# Side-chain substitutions at the interface between a nanobody and a DM2 domain

The target was a bacterial DM2 domain-containing protein.

Target sequence: MAKSTNALQQPMNLSPELSAVTGKSTMTRAEVVSAMWDYIKKHDLQNPENKREIMSDGLLKPVFGKDKVTMFEMNKLISPHMTKA

Starting nanobody, numbered sequentially rather than by an antibody scheme: QLQLQESGPGLVKPSETLSLTCTVSGGSVNNVFYAWGWIRQPPGKGLEWIGHIFHGGITDYEPSLENRVTISVDTSKNQFSLKLSSVTAADTAVYYCARTDLETEFEHRGQGTLVTVSS

Structure prediction before any mutation:
């Protein structure tokens, strides 16, 4: 019987754009999401006029493709930047 | 299976702080793919969103409540909490804690607890 793999623990190769934000080229999906939250907090990227929105800086813009994204769409926008290692 | 259980005093005096705790079982409050939130339903009215807390302590509160509300997480107890200061009778409601899946936006709510603000 084949063992299942937890997708959140699967190592992923990151696009150059996503690697520039996280600082690494291979990470698990959970580690990427955690690094994204840390980056947003460190750089104070919540929109003060709508705290649900993240404002894209120079590194996030190539990843998100948008100037502003909601916290609920962030994970969908980073998914194309990860492939199984 | 995931369970969310609200707890706290059912009666709060005006001008005091409403304090509720949500105990999570069957999942972890420290999971980066979820937001943890509070919702309320005043008598005879619809549901009102209060706020969410995200990984790293990032919060998003209803603007009209923002100066009175604090949502926090205690990972050691697998709980998250609501504090709403300076309450009035308008804050009487059934309060629900909730988990929102950030990928699907599916919301799982607790059973709710009535909090009455009264002298």
């Amino acid at each position: 019987m084949a063992k299942s793999t937890n997708a959140l623990q699967q190592p992923m190769n990151l696009s150059p754009e996503l690697s520039a934000v996280t600082g690494k080229s291979t990470m698990t999906r959970a580690e990427v999401v955690s690094a994204m939250w840390d980056y947003i907090k460190k750089h104070d990227l919540q929109n003060p006029e709508n705290k649900r929105e993240i404002m894209s800086d120079g590194l996030l813009k190539p990843v998100f493709g948008k100037d502003k994204v909601t916290m609920f769409e962030m994970n969908k926008l980073i998914s194309p930047h990860m492939t199984k290692a | 299976q995931l369970q969310l259980q609200e707890s706290g005093p059912g009666l709060v005096k005006p001008s005091e702080t409403l304090s509720l705790t949500c105990t999570v079982s069957g999942g972890s409050v420290n999971n980066v793919f979820y937001a943890w939130g509070w919702i309320r339903q005043p008598p005879g009215k619809g549901l009102e969103w209060i706020g969410h807390i995200f990984h790293g302590g990032i919060t998003d509160y209803e603007p009209s409540l923002e100066n009175r509300v604090t949502i926090s997480v205690d990972t050691s107890k697998n709980q998250f909490s609501l504090k709403l200061s300076s309450v009035t009778a308008a804050d009487t409601a059934v309060y629900y804690c909730a988990r929102t899946d950030l990928e699907t936006e599916f919301e799982h709510r607790g059973q709710g607890t009535l909090v009455t603000v009264s002298s």

All structures and judgements of binding below came from computation, and none from experiment.

## The CDR3 edge and the central target helix

The first variant carried Glu103Asp, shortening a CDR3 side chain that lay against the target's Asn75. It scored about level with the starting design, which remained the baseline. Asp103 formed a salt bridge with target Arg29 and a hydrogen bond to Asn75, but these contacts brought no evident advantage.

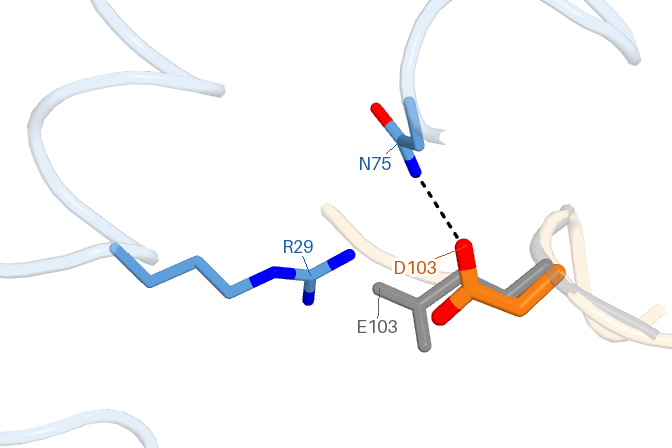
Glu103Asp beside target Arg29 and Asn75, with the old side chain in gray, the new one in orange and target residues in blue. In every panel, a dashed line is a polar contact in that particular model; only those that persist from model to model count as bonds in the text.

The next variant combined Gly56Lys in CDR2 with Thr100Ile and Glu105Asp in CDR3. Gly56 had made a backbone hydrogen bond to target Lys41, Thr100 had rested on target Phe72, and Glu105 had only grazed Phe72 and Lys76. The combination scored above the baseline and replaced it. Lys56 kept the backbone bond and added a salt bridge with target Asp38, Ile100 stayed on Phe72, and Asp105 paired with Lys76, although some packing on target Ser34, Lys41 and Arg52 was lost. The new charge pairs plausibly helped, but no single mutation could be credited.

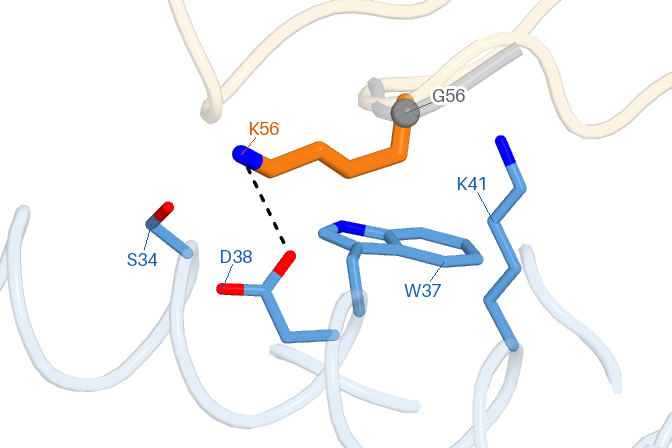
Gly56Lys with target Ser34, Trp37, Asp38 and Lys41.

Lys56Glu reversed the charge of the binder residue paired with target Asp38. This variant fell far below the baseline. No reliable arrangement of the complex emerged, so the likely explanation, repulsion between neighbouring carboxylates, rested on the earlier structure.

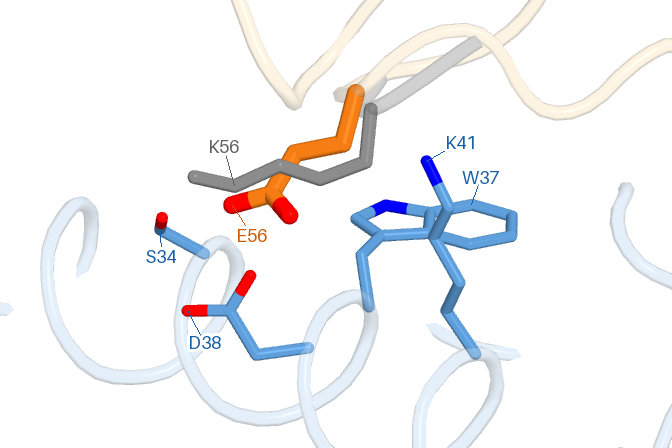
Lys56Glu, overlaid on the earlier design's pose, near target Trp37, Asp38 and Lys41.

Further along CDR2, Ile58Ser altered a residue that sat against target Trp37 and Met71. It scored far below the baseline, and the nanobody could not be placed with confidence. A small polar serine probably left these nonpolar side chains poorly covered.

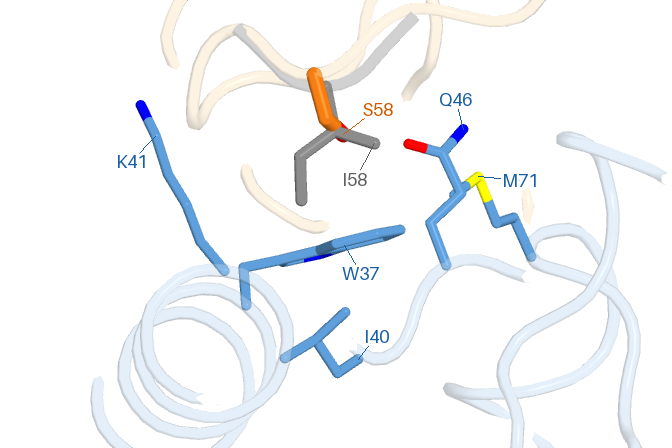
Ile58Ser, overlaid on the earlier design's pose, among target Trp37, Ile40, Lys41, Gln46 and Met71.

Lys56Tyr put an aromatic ring in place of the binder lysine that reached target Asp38. The result lay far below the baseline, with no dependable model of the complex. Tyrosine is uncharged, so this suggested that avoiding repulsion was insufficient and that the positive charge itself was useful.

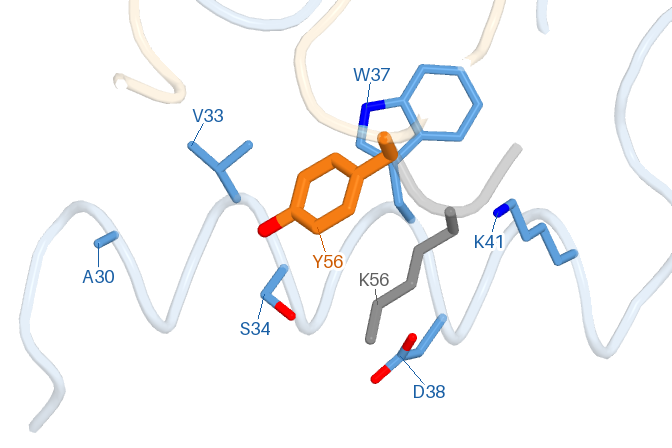
Lys56Tyr alongside target Ser34, Trp37, Asp38 and Lys41.

## The Lys51–Arg52 loop and the charged contacts of CDR3

Asp60Thr removed a CDR2 carboxylate that lay against target Arg52 and formed a salt bridge with it. Scoring above the baseline, this variant was carried forward. Thr60 contacted both Lys51 and Arg52 in the target loop, while binder Ile100 lost its contact with target Phe72. Exposed salt bridges often contribute little because water competes for both partners, and a neutral, branched side chain may have fitted here better.

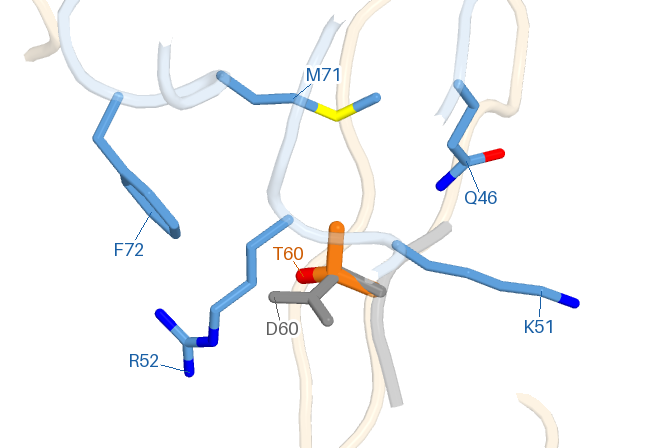
Asp60Thr with target Lys51, Arg52, Met71 and Phe72.

His55Phe, Thr60Asp and Glu103Ala were then introduced together. In the baseline, His55 of CDR2 hydrogen-bonded to target Ser34 and touched Trp37, Thr60 met target Lys51 and Arg52, and Glu103 now paired with target Arg29. The variant scored far below that design. Phe55 kept the packing without the hydrogen bond, Asp60 restored the Arg52 salt bridge, and Ala103 merely brushed target Lys3 and Lys76. Lost polar contacts and the reversal of the preceding gain could each have contributed.

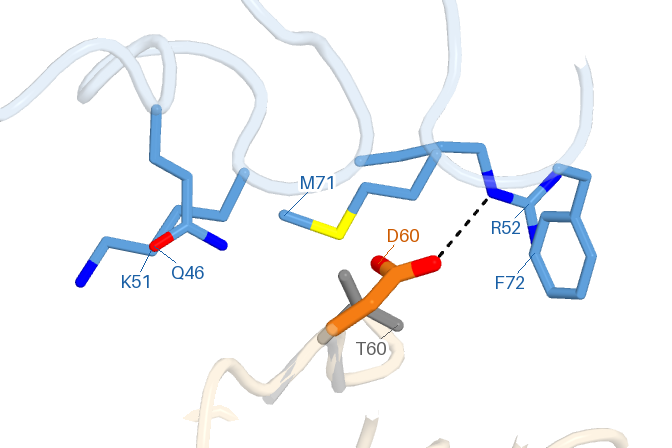
Thr60Asp with target Lys51, Arg52, Met71 and Phe72.

Glu103Ser changed only the binder's partner for target Arg29. This was enough to put the variant far below the baseline. Ser103 hardly reached target Asn75 and Lys76, and the salt bridge disappeared, though framework Trp49 regained contact with target Arg52. Given the earlier tolerance of aspartate, negative charge appeared to matter more here than length.

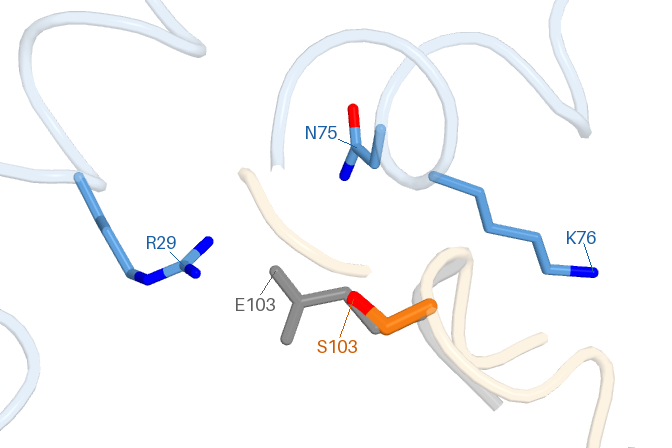
Glu103Ser near target Arg29, Asn75 and Lys76.

With Asp105Ile, a hydrophobic side chain replaced the CDR3 acid paired with target Lys76. The variant came in far below the baseline. Ile105 leaned on target Phe72 instead, and this nonpolar contact apparently could not compensate for the missing salt bridge.

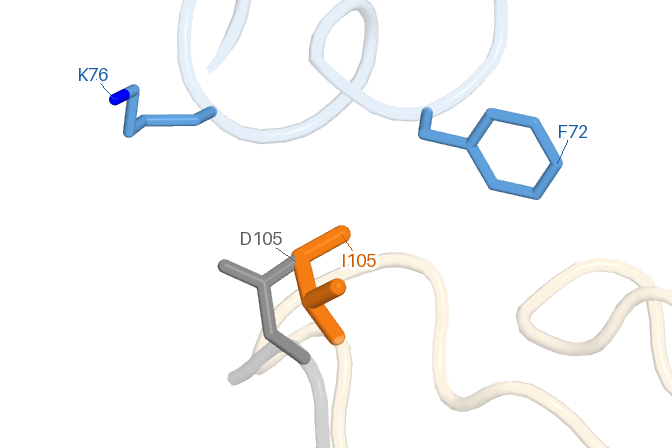
Asp105Ile beside target Phe72 and Lys76.

## The nonpolar surface from Val33 to Phe72

Phe54Trp enlarged the CDR2 ring seated against target Trp37, Met71 and Phe72. It scored far below the baseline. Trp54 nevertheless retained the same partners, while binder Thr60 gained contact with Met71 and binder Ile100 with Phe72. The contacts did not explain the decline, although the larger ring may have fitted awkwardly.

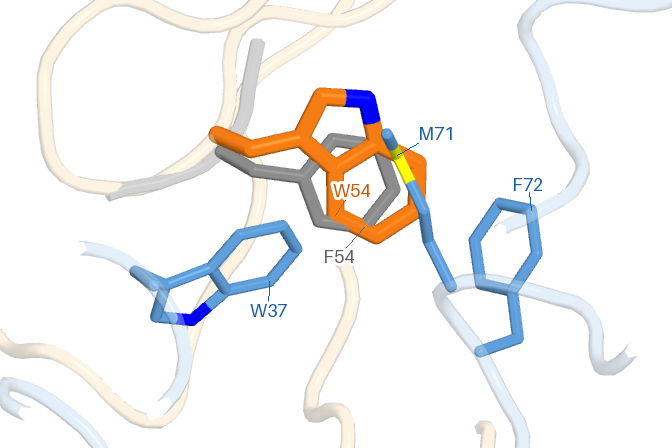
Phe54Trp against target Trp37, Met71 and Phe72.

Another variant joined Ile58Leu, Leu102Tyr and Asp105Arg. Ile58 had contacted target Trp37 and Met71, Leu102 in CDR3 had touched target Phe72 and Asn75, and Asp105 had paired with target Lys76. Together the mutations scored far below the baseline. Leu58 kept the same neighbours, Tyr102 met Trp37 and Phe72, and Arg105 lay on Phe72 without the salt bridge. That loss echoed Asp105Ile and was a plausible cause, though it was not isolated.

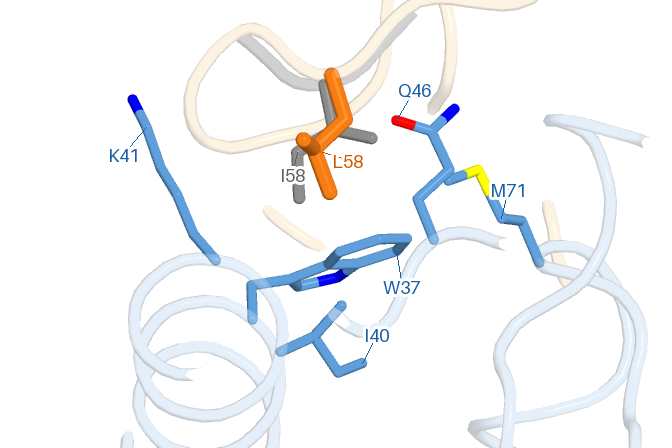
Ile58Leu among target Trp37, Ile40, Lys41, Gln46 and Met71.

Phe54Tyr added a hydroxyl to the binder ring facing target Trp37, Met71 and Phe72. The variant dropped far below the baseline. Tyr54 kept Trp37 and Met71 but lost Phe72, and extra packing by binder Trp49, Ile58 and Thr60 did not make up the difference. The hydroxyl was probably hard to accommodate in a snug, nonpolar site.

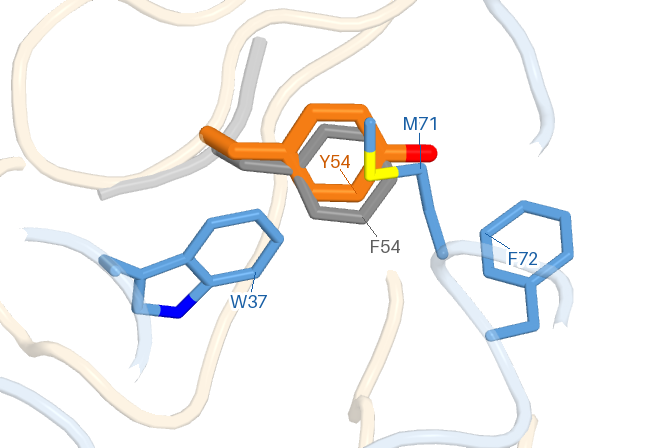
Phe54Tyr against target Trp37, Met71 and Phe72.

The CDR1 mutations Val32Trp and Phe33Leu were accompanied by Leu102Ser. Both CDR1 residues had covered target Ala30 and Val33, with Phe33 also reaching Leu8 and Arg29, while Leu102 had met target Phe72 and Asn75. This set scored far below the baseline and gave no trustworthy binding geometry. Crowding at position 32 or reduced nonpolar contact at 33 and 102 might have been responsible.

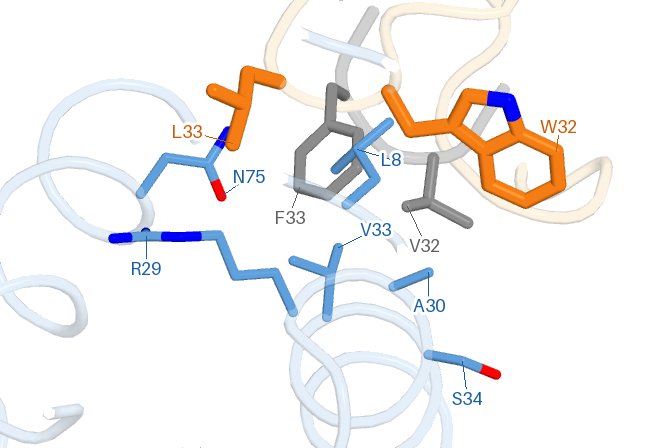
Val32Trp and Phe33Leu with target Leu8, Arg29, Ala30 and Val33.

Phe54Tyr was next combined with Leu102Ile and Glu103Val. On the target, Phe54 had touched Trp37, Met71 and Phe72, Leu102 had touched Phe72 and Asn75, and Glu103 had paired with Arg29. The variant finished far below the baseline, and its placement was uncertain. Tyrosine at 54 and loss of the acid at 103 had each been costly alone, so little could be inferred about Ile102.

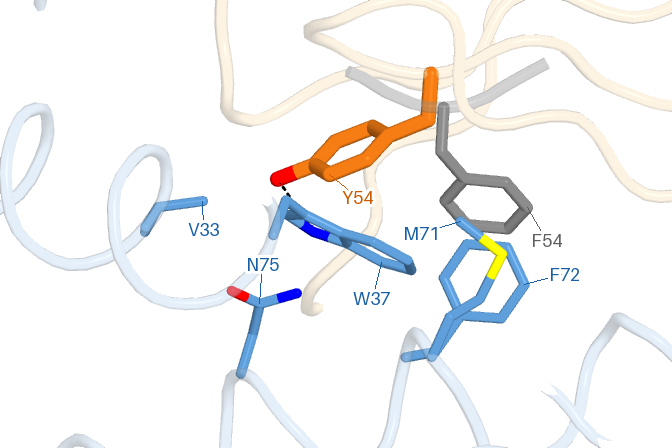
Phe54Tyr with target Val33, Trp37, Met71, Phe72 and Asn75.

Ile58Phe introduced an aromatic ring where the binder's isoleucine contacted target Trp37 and Met71. It scored above the baseline and took its place. Phe58 preserved those contacts and extended to target Ile40, Lys41 and Gln46. Binder Lys56 also settled against Trp37, and binder Thr60 against target Met71 and Phe72. The broader side chain seemed to fill a hollow that isoleucine had only partly occupied.

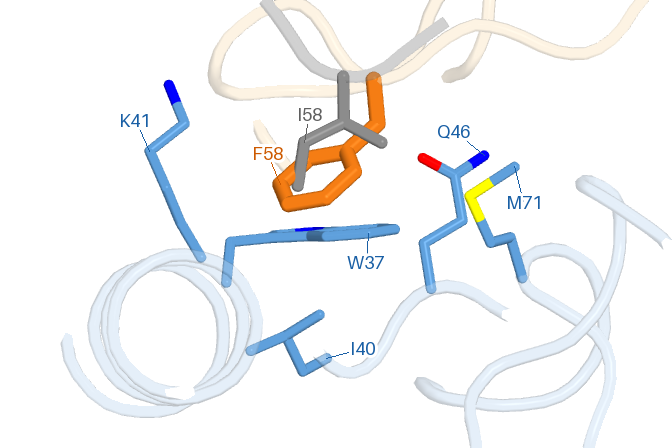
Ile58Phe among target Trp37, Ile40, Lys41, Gln46 and Met71.

On this background, Phe54Trp again enlarged the binder ring lying on target Trp37, Met71 and Phe72. The variant scored far below the new baseline. Trp54 held the same partners, but binder Thr60 lost Phe72, and binder Glu103 lost a salt bridge that the baseline made with target Lys3. A similar decline on both backgrounds suggested a size or shape restriction at position 54.

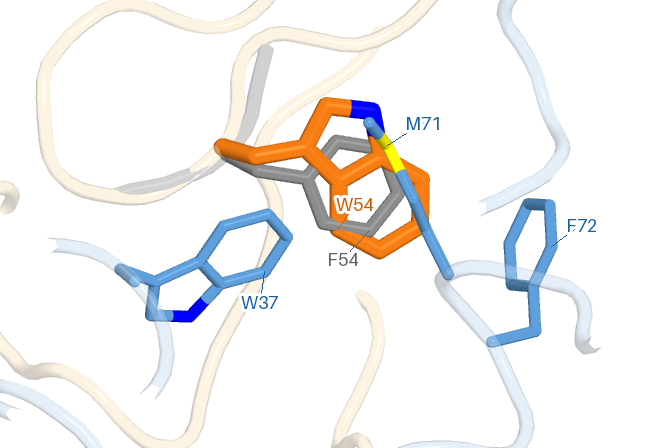
Phe54Trp with target Trp37, Met71 and Phe72.

Phe33Tyr, Phe54Asp and Glu103Pro changed every CDR at once. Phe33 had contacted target Leu8, Arg29, Ala30 and Val33; Phe54 had occupied the patch around target Trp37; and Glu103 had touched target Met1 while pairing with Lys3 and Arg29. The combination landed far below the baseline, without a credible model of the complex. Placing a charge on the nonpolar patch and removing one from CDR3 were both likely liabilities, but their effects could not be separated.

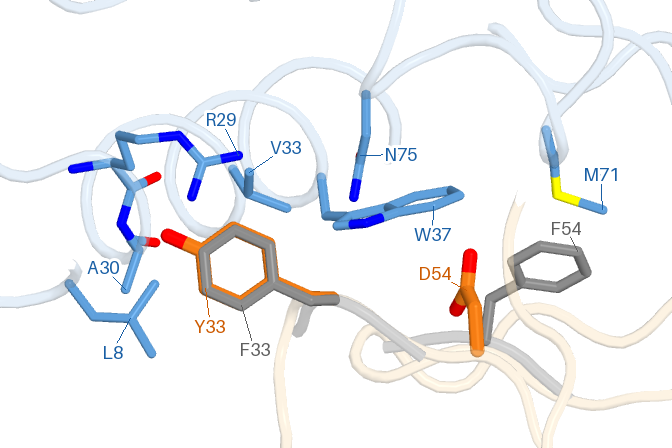
Phe33Tyr and Phe54Asp, overlaid on the earlier design's pose, near target Leu8, Arg29, Val33, Trp37 and Met71.

Phe54Leu, Thr60Gln and Asp105Gln formed another combination. Phe54 and Thr60 had shared target Met71 and Phe72, also touching Trp37 and Arg52 respectively, and Asp105 had paired with target Lys76. This variant scored far below the baseline. Leu54 lost Phe72, Gln60 lay along target Lys51 and Arg52 with a hydrogen bond to the Lys51 backbone, and Gln105 traded the salt bridge for contact with Phe72. Among other rearrangements, binder His55 lost Trp37 and binder Phe58 lost Met71. Looser central packing and the missing charge may both have mattered.

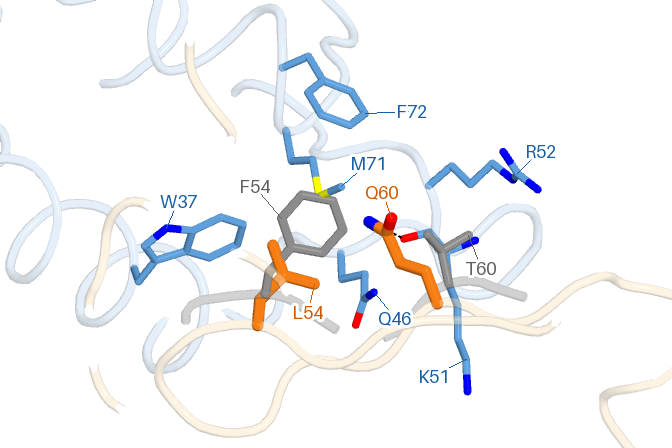
Thr60Gln and Phe54Leu with target Trp37, Lys51, Arg52, Met71 and Phe72.

Phe58Ser replaced the binder ring that spanned target Trp37, Ile40, Lys41, Gln46 and Met71. It fell far below the baseline, and no convincing pose was found. As with Ile58Ser, the result implied that this site needed hydrophobic bulk.

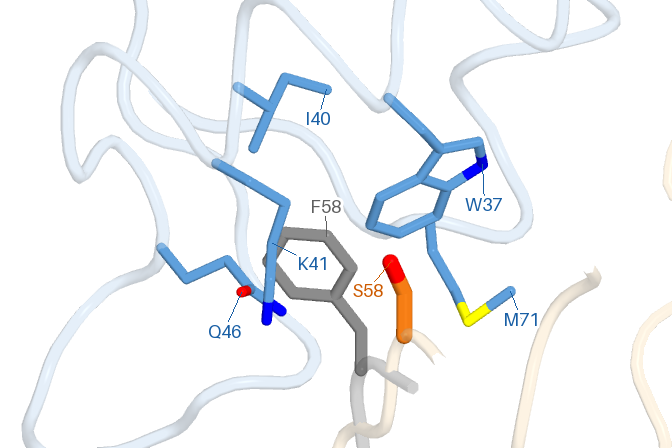
Phe58Ser among target Trp37, Ile40, Lys41, Gln46 and Met71.

## The interface as a whole

The best design carried Gly56Lys, Ile58Phe, Asp60Thr, Thr100Ile and Glu105Asp. It scored far above the starting nanobody, and its interface was predicted with confidence.

Final sequence: QLQLQESGPGLVKPSETLSLTCTVSGGSVNNVFYAWGWIRQPPGKGLEWIGHIFHKGFTTYEPSLENRVTISVDTSKNQFSLKLSSVTAADTAVYYCARIDLETDFEHRGQGTLVTVSS

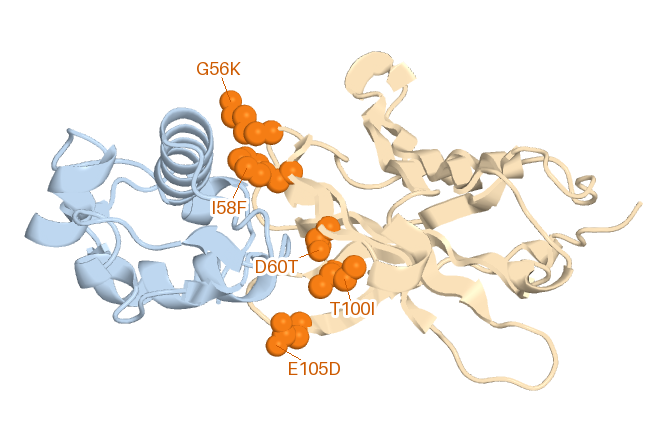
The whole final complex, with the target in pale blue, the binder in pale orange and side chains that differ from the start as orange spheres.

The predictions favored a hydrophobic centre in CDR2, with phenylalanines at binder positions 54 and 58 together covering target Trp37, Met71 and Phe72. Position 58 benefited from growing beyond isoleucine, whereas position 54 tolerated neither tryptophan nor tyrosine. Threonine was preferred to aspartate at 60. Binder Val32, Phe33, His55 and Leu102 extended the modelled packing, but were changed only in combinations, so their individual requirements remained open. The same was true of Ile100, which was not among the final contacts.

Around this centre, the predictions favored complementary charges: lysine at binder position 56 facing target Asp38, an acid at 103 facing target Arg29 and Lys3, and aspartate at 105 facing target Lys76. They argued against neutralizing or reversing these charges, reducing position 58 to a small polar residue, or altering the ring at 54, even where the substitution added contacts elsewhere.